# Side-chain swaps in a nanobody against a Pseudomonas protein

The target is a ketopantoate reductase C-terminal domain-containing protein from Pseudomonas.

Target sequence: MTQDIAGSQRHPPSNFAKTPIDEMGLPPHLLNELQVQLDKIHTDATHEMLVHDLIYAKGLLRGLEVGKVLPTSQCLNLLELIENAYVNRDAQLRHGTV

Starting nanobody, numbered sequentially like the target: QVQLVESGGGLVQAGGSLRLSCAASGFTSRHQQMWWYRQAPGKEREWVAAIFSVTGSTWYADSVKGRFTISRDNAKNTVYLQMNSLKPEDTAVYYCNVIVPRSVTDTESYWGQGTQVTVSA

Backbone model:
Amino acid sequence: MTQDIAGSQRHPPSNFAKTPIDEMGLPPHLLNELQVQLDKIHTDATHEMLVHDLIYAKGLLRGLEVGKVLPTSQCLNLLELIENAYVNRDAQLRHGTV
Amino acid sequence: QVQLVESGGGLVQAGGSLRLSCAASGFTSRHQQMWWYRQAPGKEREWVAAIFSVTGSTWYADSVKGRFTISRDNAKNTVYLQMNSLKPEDTAVYYCNVIVPRSVTDTESYWGQGTQVTVSA
Repeated sequence: MTQDIAGSQRHPPSNFAKTPIDEMGLPPHLLNELQVQLDKIHTDATHEMLVHDLIYAKGLLRGLEVGKVLPTSQCLNLLELIENAYVNRDAQLRHGTV
Repeated sequence: QVQLVESGGGLVQAGGSLRLSCAASGFTSRHQQMWWYRQAPGKEREWVAAIFSVTGSTWYADSVKGRFTISRDNAKNTVYLQMNSLKPEDTAVYYCNVIVPRSVTDTESYWGQGTQVTVSA
């Protein structure tokens, strides 16, 4: 199990680190697609699949960014969520916790 | 201009504790990933711990899990590495690394000068 303890103090306004993806104000179709990508990363059975799905998800975010569908700051928030999911799953695969 | 200042290193006996600090300035984005690395003489630099600024998630190398804790003080823009139960094999120069994404695919990386930690038997 990896440790996910955030910093020791919250400050106003609310800390981004605790915002669930469904509270980010995303259009419904984008929310659905991003959730699918996160679910894939959470369940990948091999490192090869995990790297492929990470690259795909980053490509999707870059497209949303370049197309100005979402502002860059929101794309970076989503990027951190995707990278966090990747690191967490990679650790699970290395330690056999699936 | 970006500046990283590490502090808190020193000499300590095995079983002791140290707290490293990395104070960051000159950043305008809160999308920072902050990492601690270390490098022992004659060895490659290795990753130790990381904290992601948006999620607050923390990650540790297996060799330090349960002994080291990374944390962040957002008001001071400072990251800490609390090192407990220190062993001689923890002896290394410890580096703070800050990664700042400018876009999904474009990032900048900054390194501090490093701080020496020496653990005597």

All structures and effects reported here come from computational prediction rather than measurement.

## CDR1 and CDR3

The first variant, R30G in the nanobody's CDR1, ranked about the same as the starting design. Neither could be placed reliably on the target, so there were no contacts to compare. The starting sequence remained the template, the best design so far and the base for the next swap.

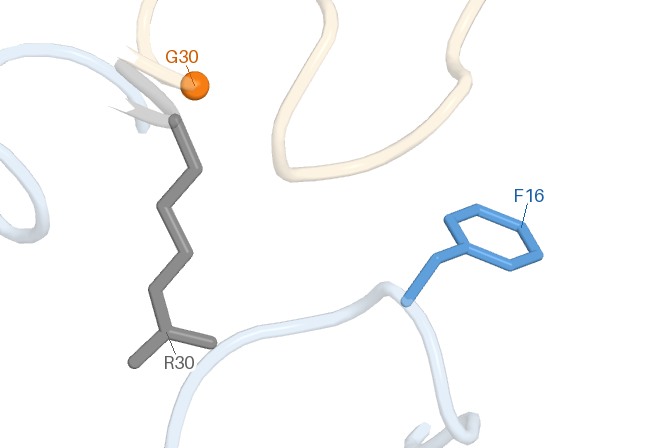
R30G near the target's Phe16, with the old side chain in gray, the new one in orange and target residues in blue. In every panel, a dashed line is a polar contact in that particular model; some don't hold up in repeat predictions, and the text doesn't count them.

With Q32Y+P101K, computed binding went up sharply, and a well-defined complex emerged. Lys101 in CDR3 lay against the target's Leu76 and formed a salt bridge with its Glu83, while Tyr32 in CDR1 only grazed target Glu80. Lysine suits such a spot because its hydrocarbon stem can cover a leucine while its charged tip reaches an acid. The swaps arrived together, so neither could take sole credit, and both entered the template.

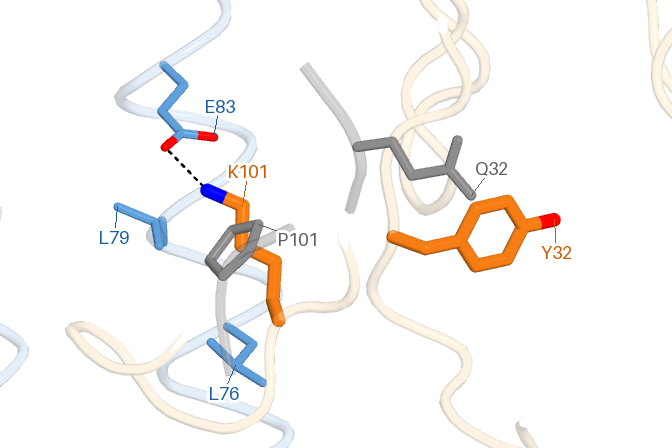
Q32Y+P101K, shown with target residues Leu76, Leu79 and Glu83.

K101Y ranked worse than this new template. The tyrosine covered the target's Leu76 and Leu79, but its link to Glu83 was now only a hydrogen bond. The nanobody moved, its Trp47 meeting target His11 and its Trp59 leaving target Asn88. Extra hydrophobic contact apparently did not make up for the lost charge pair.

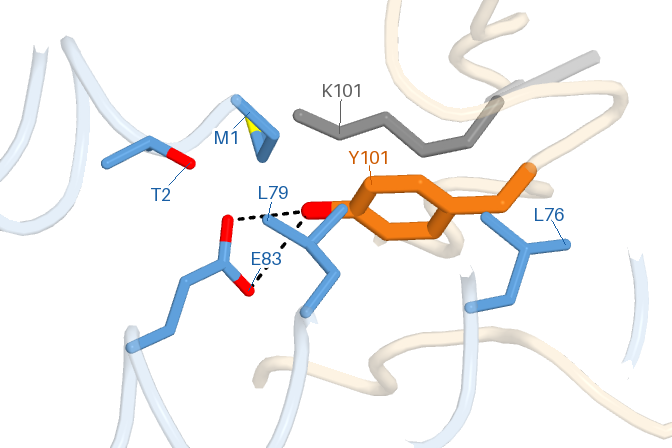
K101Y beside the target's Leu76, Leu79 and Glu83.

## Around the target's Glu80 and Asn84

F52N, in CDR2, was predicted to bind much more weakly. The phenylalanine ring had rested against target Glu80, and asparagine hydrogen-bonded to that residue instead. In the shifted complex, the nanobody's Gln33 lost its hydrogen bond to target Glu83, and its Val54 lost hold of Glu80. The ring may have been positioning its neighbors in a way a small amide could not.

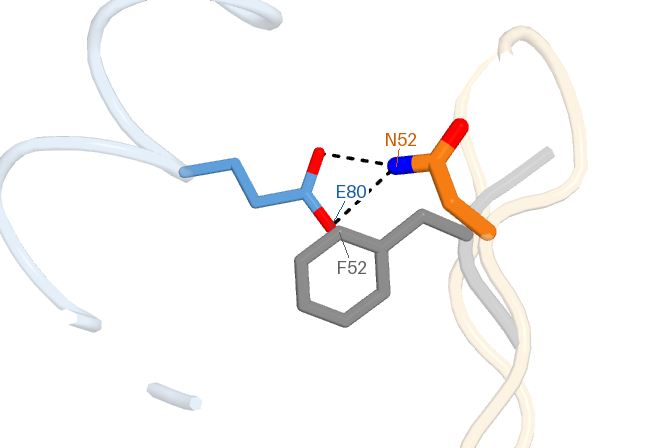
F52N at the target's Glu80, with the old binder laid onto the new pose.

Computed binding fell steeply with T55D+K101H, and the model no longer settled on a placement. In the template, CDR2's Thr55 had nestled against target Glu80, bonding to it through both backbone and side chain, and had also hydrogen-bonded to target Asn84. Aspartate would bring a negative charge beside Glu80, while histidine, mostly neutral, would be a poor substitute in Lys101's salt bridge. Either or both could have been responsible.

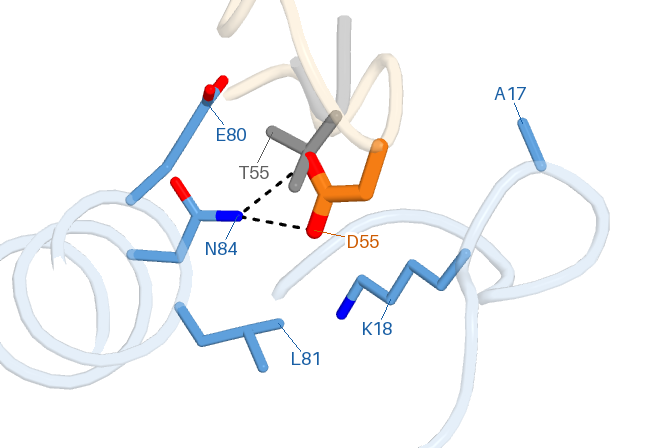
The T55D swap of this pair, with the target's Ala17, Glu80, Leu81 and Asn84.

Q33H+V54P ranked far worse. In CDR1, Gln33 had hydrogen-bonded to target Glu83, whereas His33 bonded to and leaned on Glu80. In CDR2, Val54 had touched target Asn77 and Glu80 and made a backbone hydrogen bond to the latter; proline, which has no backbone NH, kept no stable contact. The nanobody slid, gaining contacts with target Pro12 and Phe16 but losing Thr55's grip on Glu80. The two swaps' shares in the drop could not be separated.

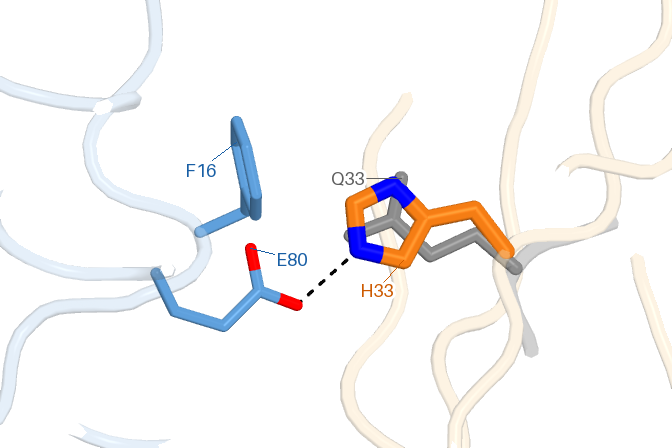
The Q33H swap of this pair near target Phe16 and Glu80, with the old binder laid onto the new pose.

For S57F in CDR2, computed binding went down. Serine's hydrogen bond to target Asn84 gave way to ring contacts with Leu81 and Asn84. As the nanobody adjusted, its Val54 left target Asn77, its Thr55 lost the bond to Asn84, and its Lys101 lifted off Leu76. The bulky ring seemed to gain local contact at its neighbors' expense.

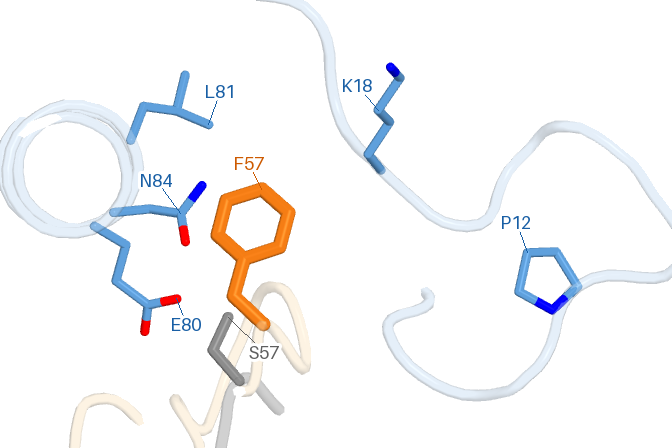
S57F among the target's Glu80, Leu81 and Asn84.

## The CDR3 tip and the CDR2 turn

The CDR3 swap V104E was predicted to bind far more weakly. Valine had sat among the target's Lys58, Leu61, Arg62, Glu65 and Cys75, with a backbone hydrogen bond to Glu65. Glutamate ended up against target Asn84 in a different binding arrangement altogether. Although the valine's site included two basic residues, it probably favored a compact hydrophobic group over a charge buried near Glu65.

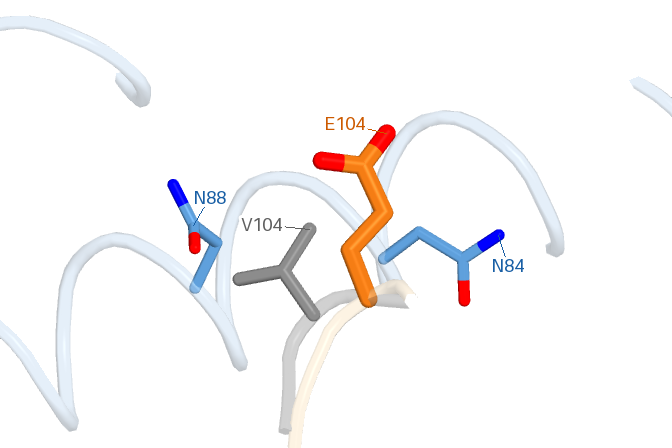
V104E with target Asn84 and Asn88, the old binder laid onto the new pose.

F52Y added just a hydroxyl, yet ranked far worse. The ring still met target Glu80 and now reached Asn84, but the complex shifted and the nanobody's Lys101 parted from target Leu76. Together with F52N, this suggested a position sensitive to both shape and polarity.

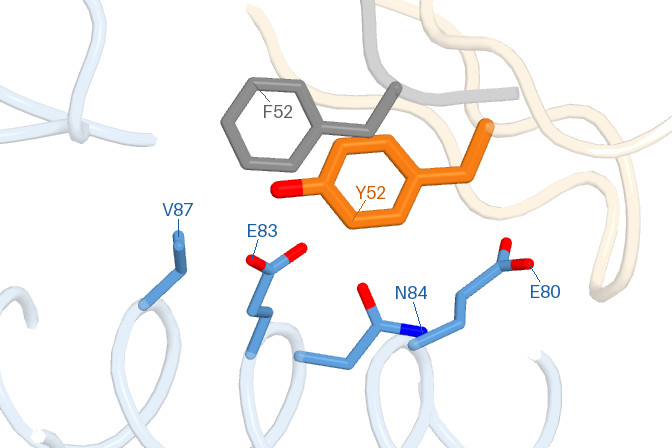
F52Y surrounded by the target's Glu80, Glu83, Asn84 and Val87.

T58P+K101Y sent computed binding far down and left no dependable model of the complex. CDR2's Thr58 had only brushed target Arg10, while Lys101 had engaged Leu76 and Glu83. Since K101Y alone had cost less, proline probably added to the damage, perhaps by distorting the strand between the nanobody's Ser57 and Trp59.

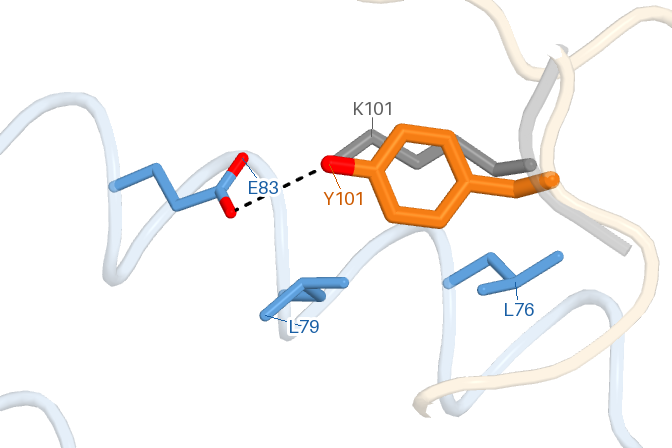
The K101Y swap of this pair, with target Leu76, Leu79 and Glu83.

S103F, in CDR3, ranked much worse than the template. Serine had lightly touched the target's Arg62, Glu65, Thr72 and Leu76, and phenylalanine pressed against Glu65. A large nonpolar ring may have been a poor match for this mostly polar rim.

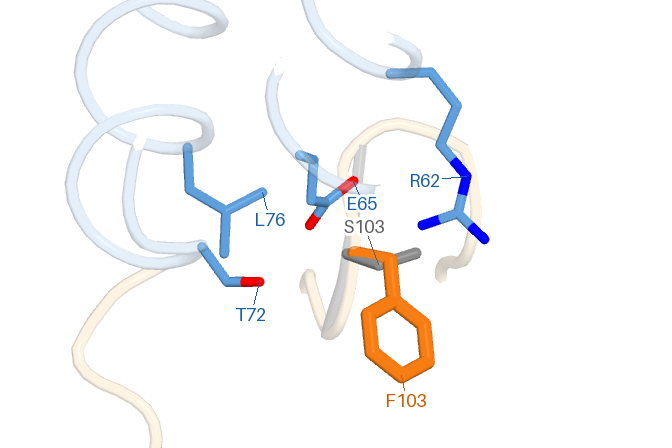
S103F facing the target's Arg62, Glu65, Thr72 and Leu76.

The G56T variant was predicted to bind more weakly. Either residue at this CDR2 position only skimmed target Glu80. Elsewhere, the nanobody's Phe52 gained contact with target Asn84 and its Lys101 lost contact with Leu76. Glycine can adopt backbone angles that threonine resists, so the cost may have come through loop shape.

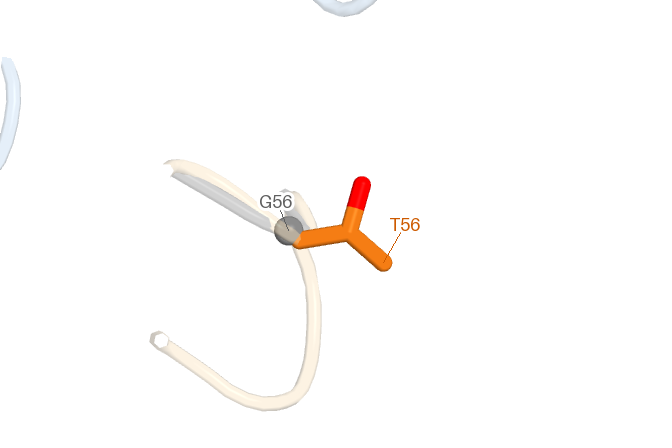
G56T, with no target residue close enough to be drawn.

With S57H, computed binding dropped a long way. Histidine kept serine's hydrogen bond to target Asn84 and added close contact with it, but the nanobody shifted and its Val54 came away from target Asn77. Both rings tried at position 57 had broken that contact, suggesting that small size mattered even when the hydrogen bond survived.

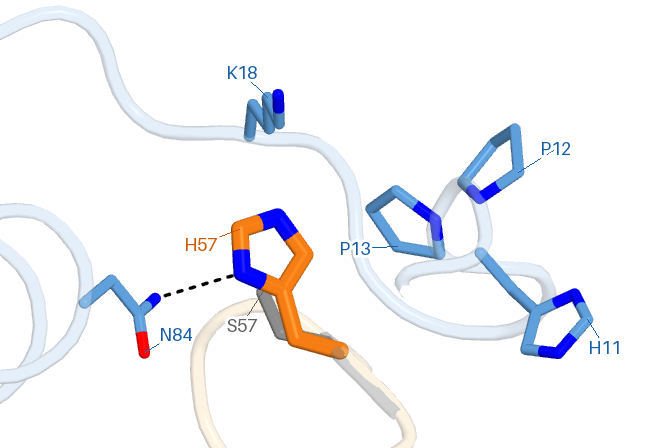
S57H near the target's His11, Pro12, Pro13, Lys18 and Asn84.

## Along the target's Thr72 to Asn77

H31L+S53Q ranked far worse. CDR1's His31 had lain against target Ser73, Leu76 and Asn77, hydrogen-bonding to Asn77 and the Ser73 backbone. Leucine, whose side chain cannot form such bonds, made no lasting contact, and the nanobody's Arg30 took over much of that role. Gln53 in CDR2 kept serine's backbone bond to target Glu80. However, Thr55 lost its side-chain bonds to target Glu80 and Asn84, and Lys101 lost its salt bridge. Neither swap was tested alone.

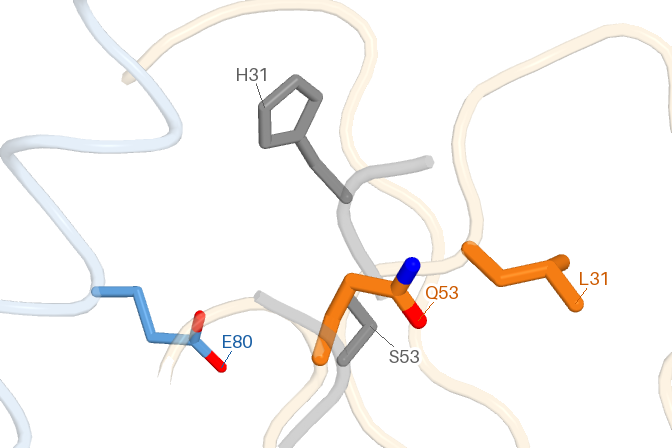
H31L+S53Q with the target's Glu80, the old binder laid onto the new pose.

S103N was predicted to bind more tightly and became the template. The nanobody moved somewhat, but asparagine made the same glancing contacts as serine with target Arg62, Glu65, Thr72 and Leu76, so the contacts did not explain the gain. A modest polar side chain plausibly suited this rim.

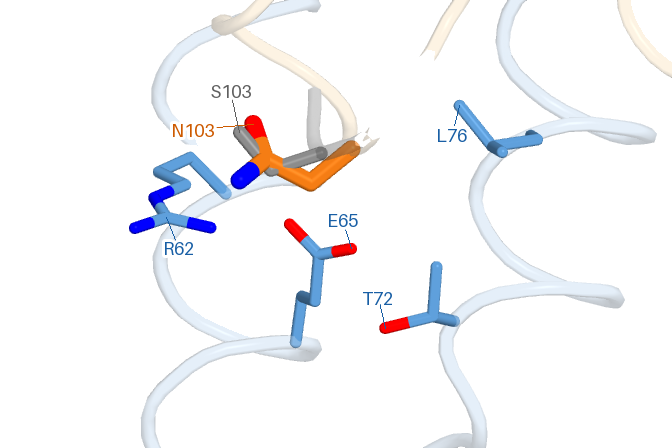
S103N beside target Arg62, Glu65, Thr72 and Leu76.

R102N+N103S left computed binding essentially unchanged. Despite a shift in placement, CDR3's Asn102 grazed target Thr72 and Leu76 as arginine had, and the restored Ser103 kept the same light contacts. Asn102 may have offset the return to serine, but the pair offered no advantage and was not kept.

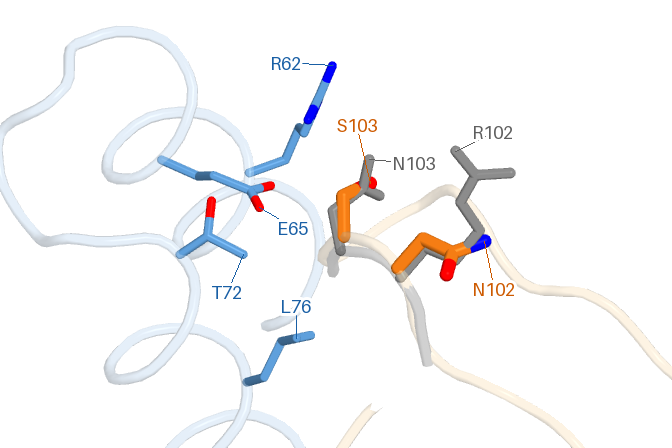
R102N+N103S with the target's Arg62, Glu65, Thr72 and Leu76.

## What the target favors

The best design carried Q32Y+P101K+S103N. It ranked far better than the start and had a confidently predicted interface.

Final sequence: QVQLVESGGGLVQAGGSLRLSCAASGFTSRHYQMWWYRQAPGKEREWVAAIFSVTGSTWYADSVKGRFTISRDNAKNTVYLQMNSLKPEDTAVYYCNVIVKRNVTDTESYWGQGTQVTVSA

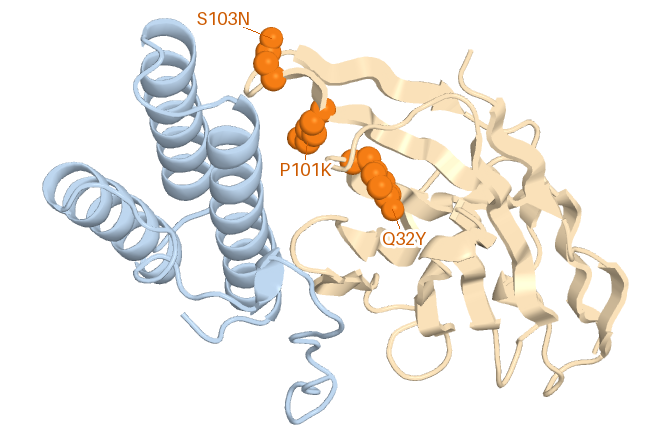
The final complex, with the target in pale blue, the nanobody in pale orange and the side chains that differ from the start as orange spheres.

The predictions favored a nanobody that gripped the target's helical face from Ser73 to Asn88 with all three loops. In CDR1, the polar His31 bonded to target Ser73 and Asn77, and Gln33 to Glu83. In CDR2, Phe52, Val54 and Thr55 gathered around target Glu80, with Val54 also reaching Phe16 and Ala17. The hydroxyl-bearing Thr55 and Ser57 bonded to target Asn84, and Trp59 covered Asn84, Val87 and Asn88. Framework Asp62 added a hydrogen bond to target His95.

Single swaps gave the firmest guidance. They favored phenylalanine at nanobody position 52, glycine at 56, a small residue at 57, a positive lysine at 101 facing target Glu83, a modest polar residue at 103, and a compact hydrophobic one at 104 for the site around target Leu61 and Cys75. The predictions disfavored rings at 57 and 103, tyrosine at 52 and 101, and an acid at 104. Paired swaps also cautioned, less conclusively, against prolines in CDR2 and an acid at 55. New local contacts repeatedly failed to improve computed binding when they came with the loss of existing ones.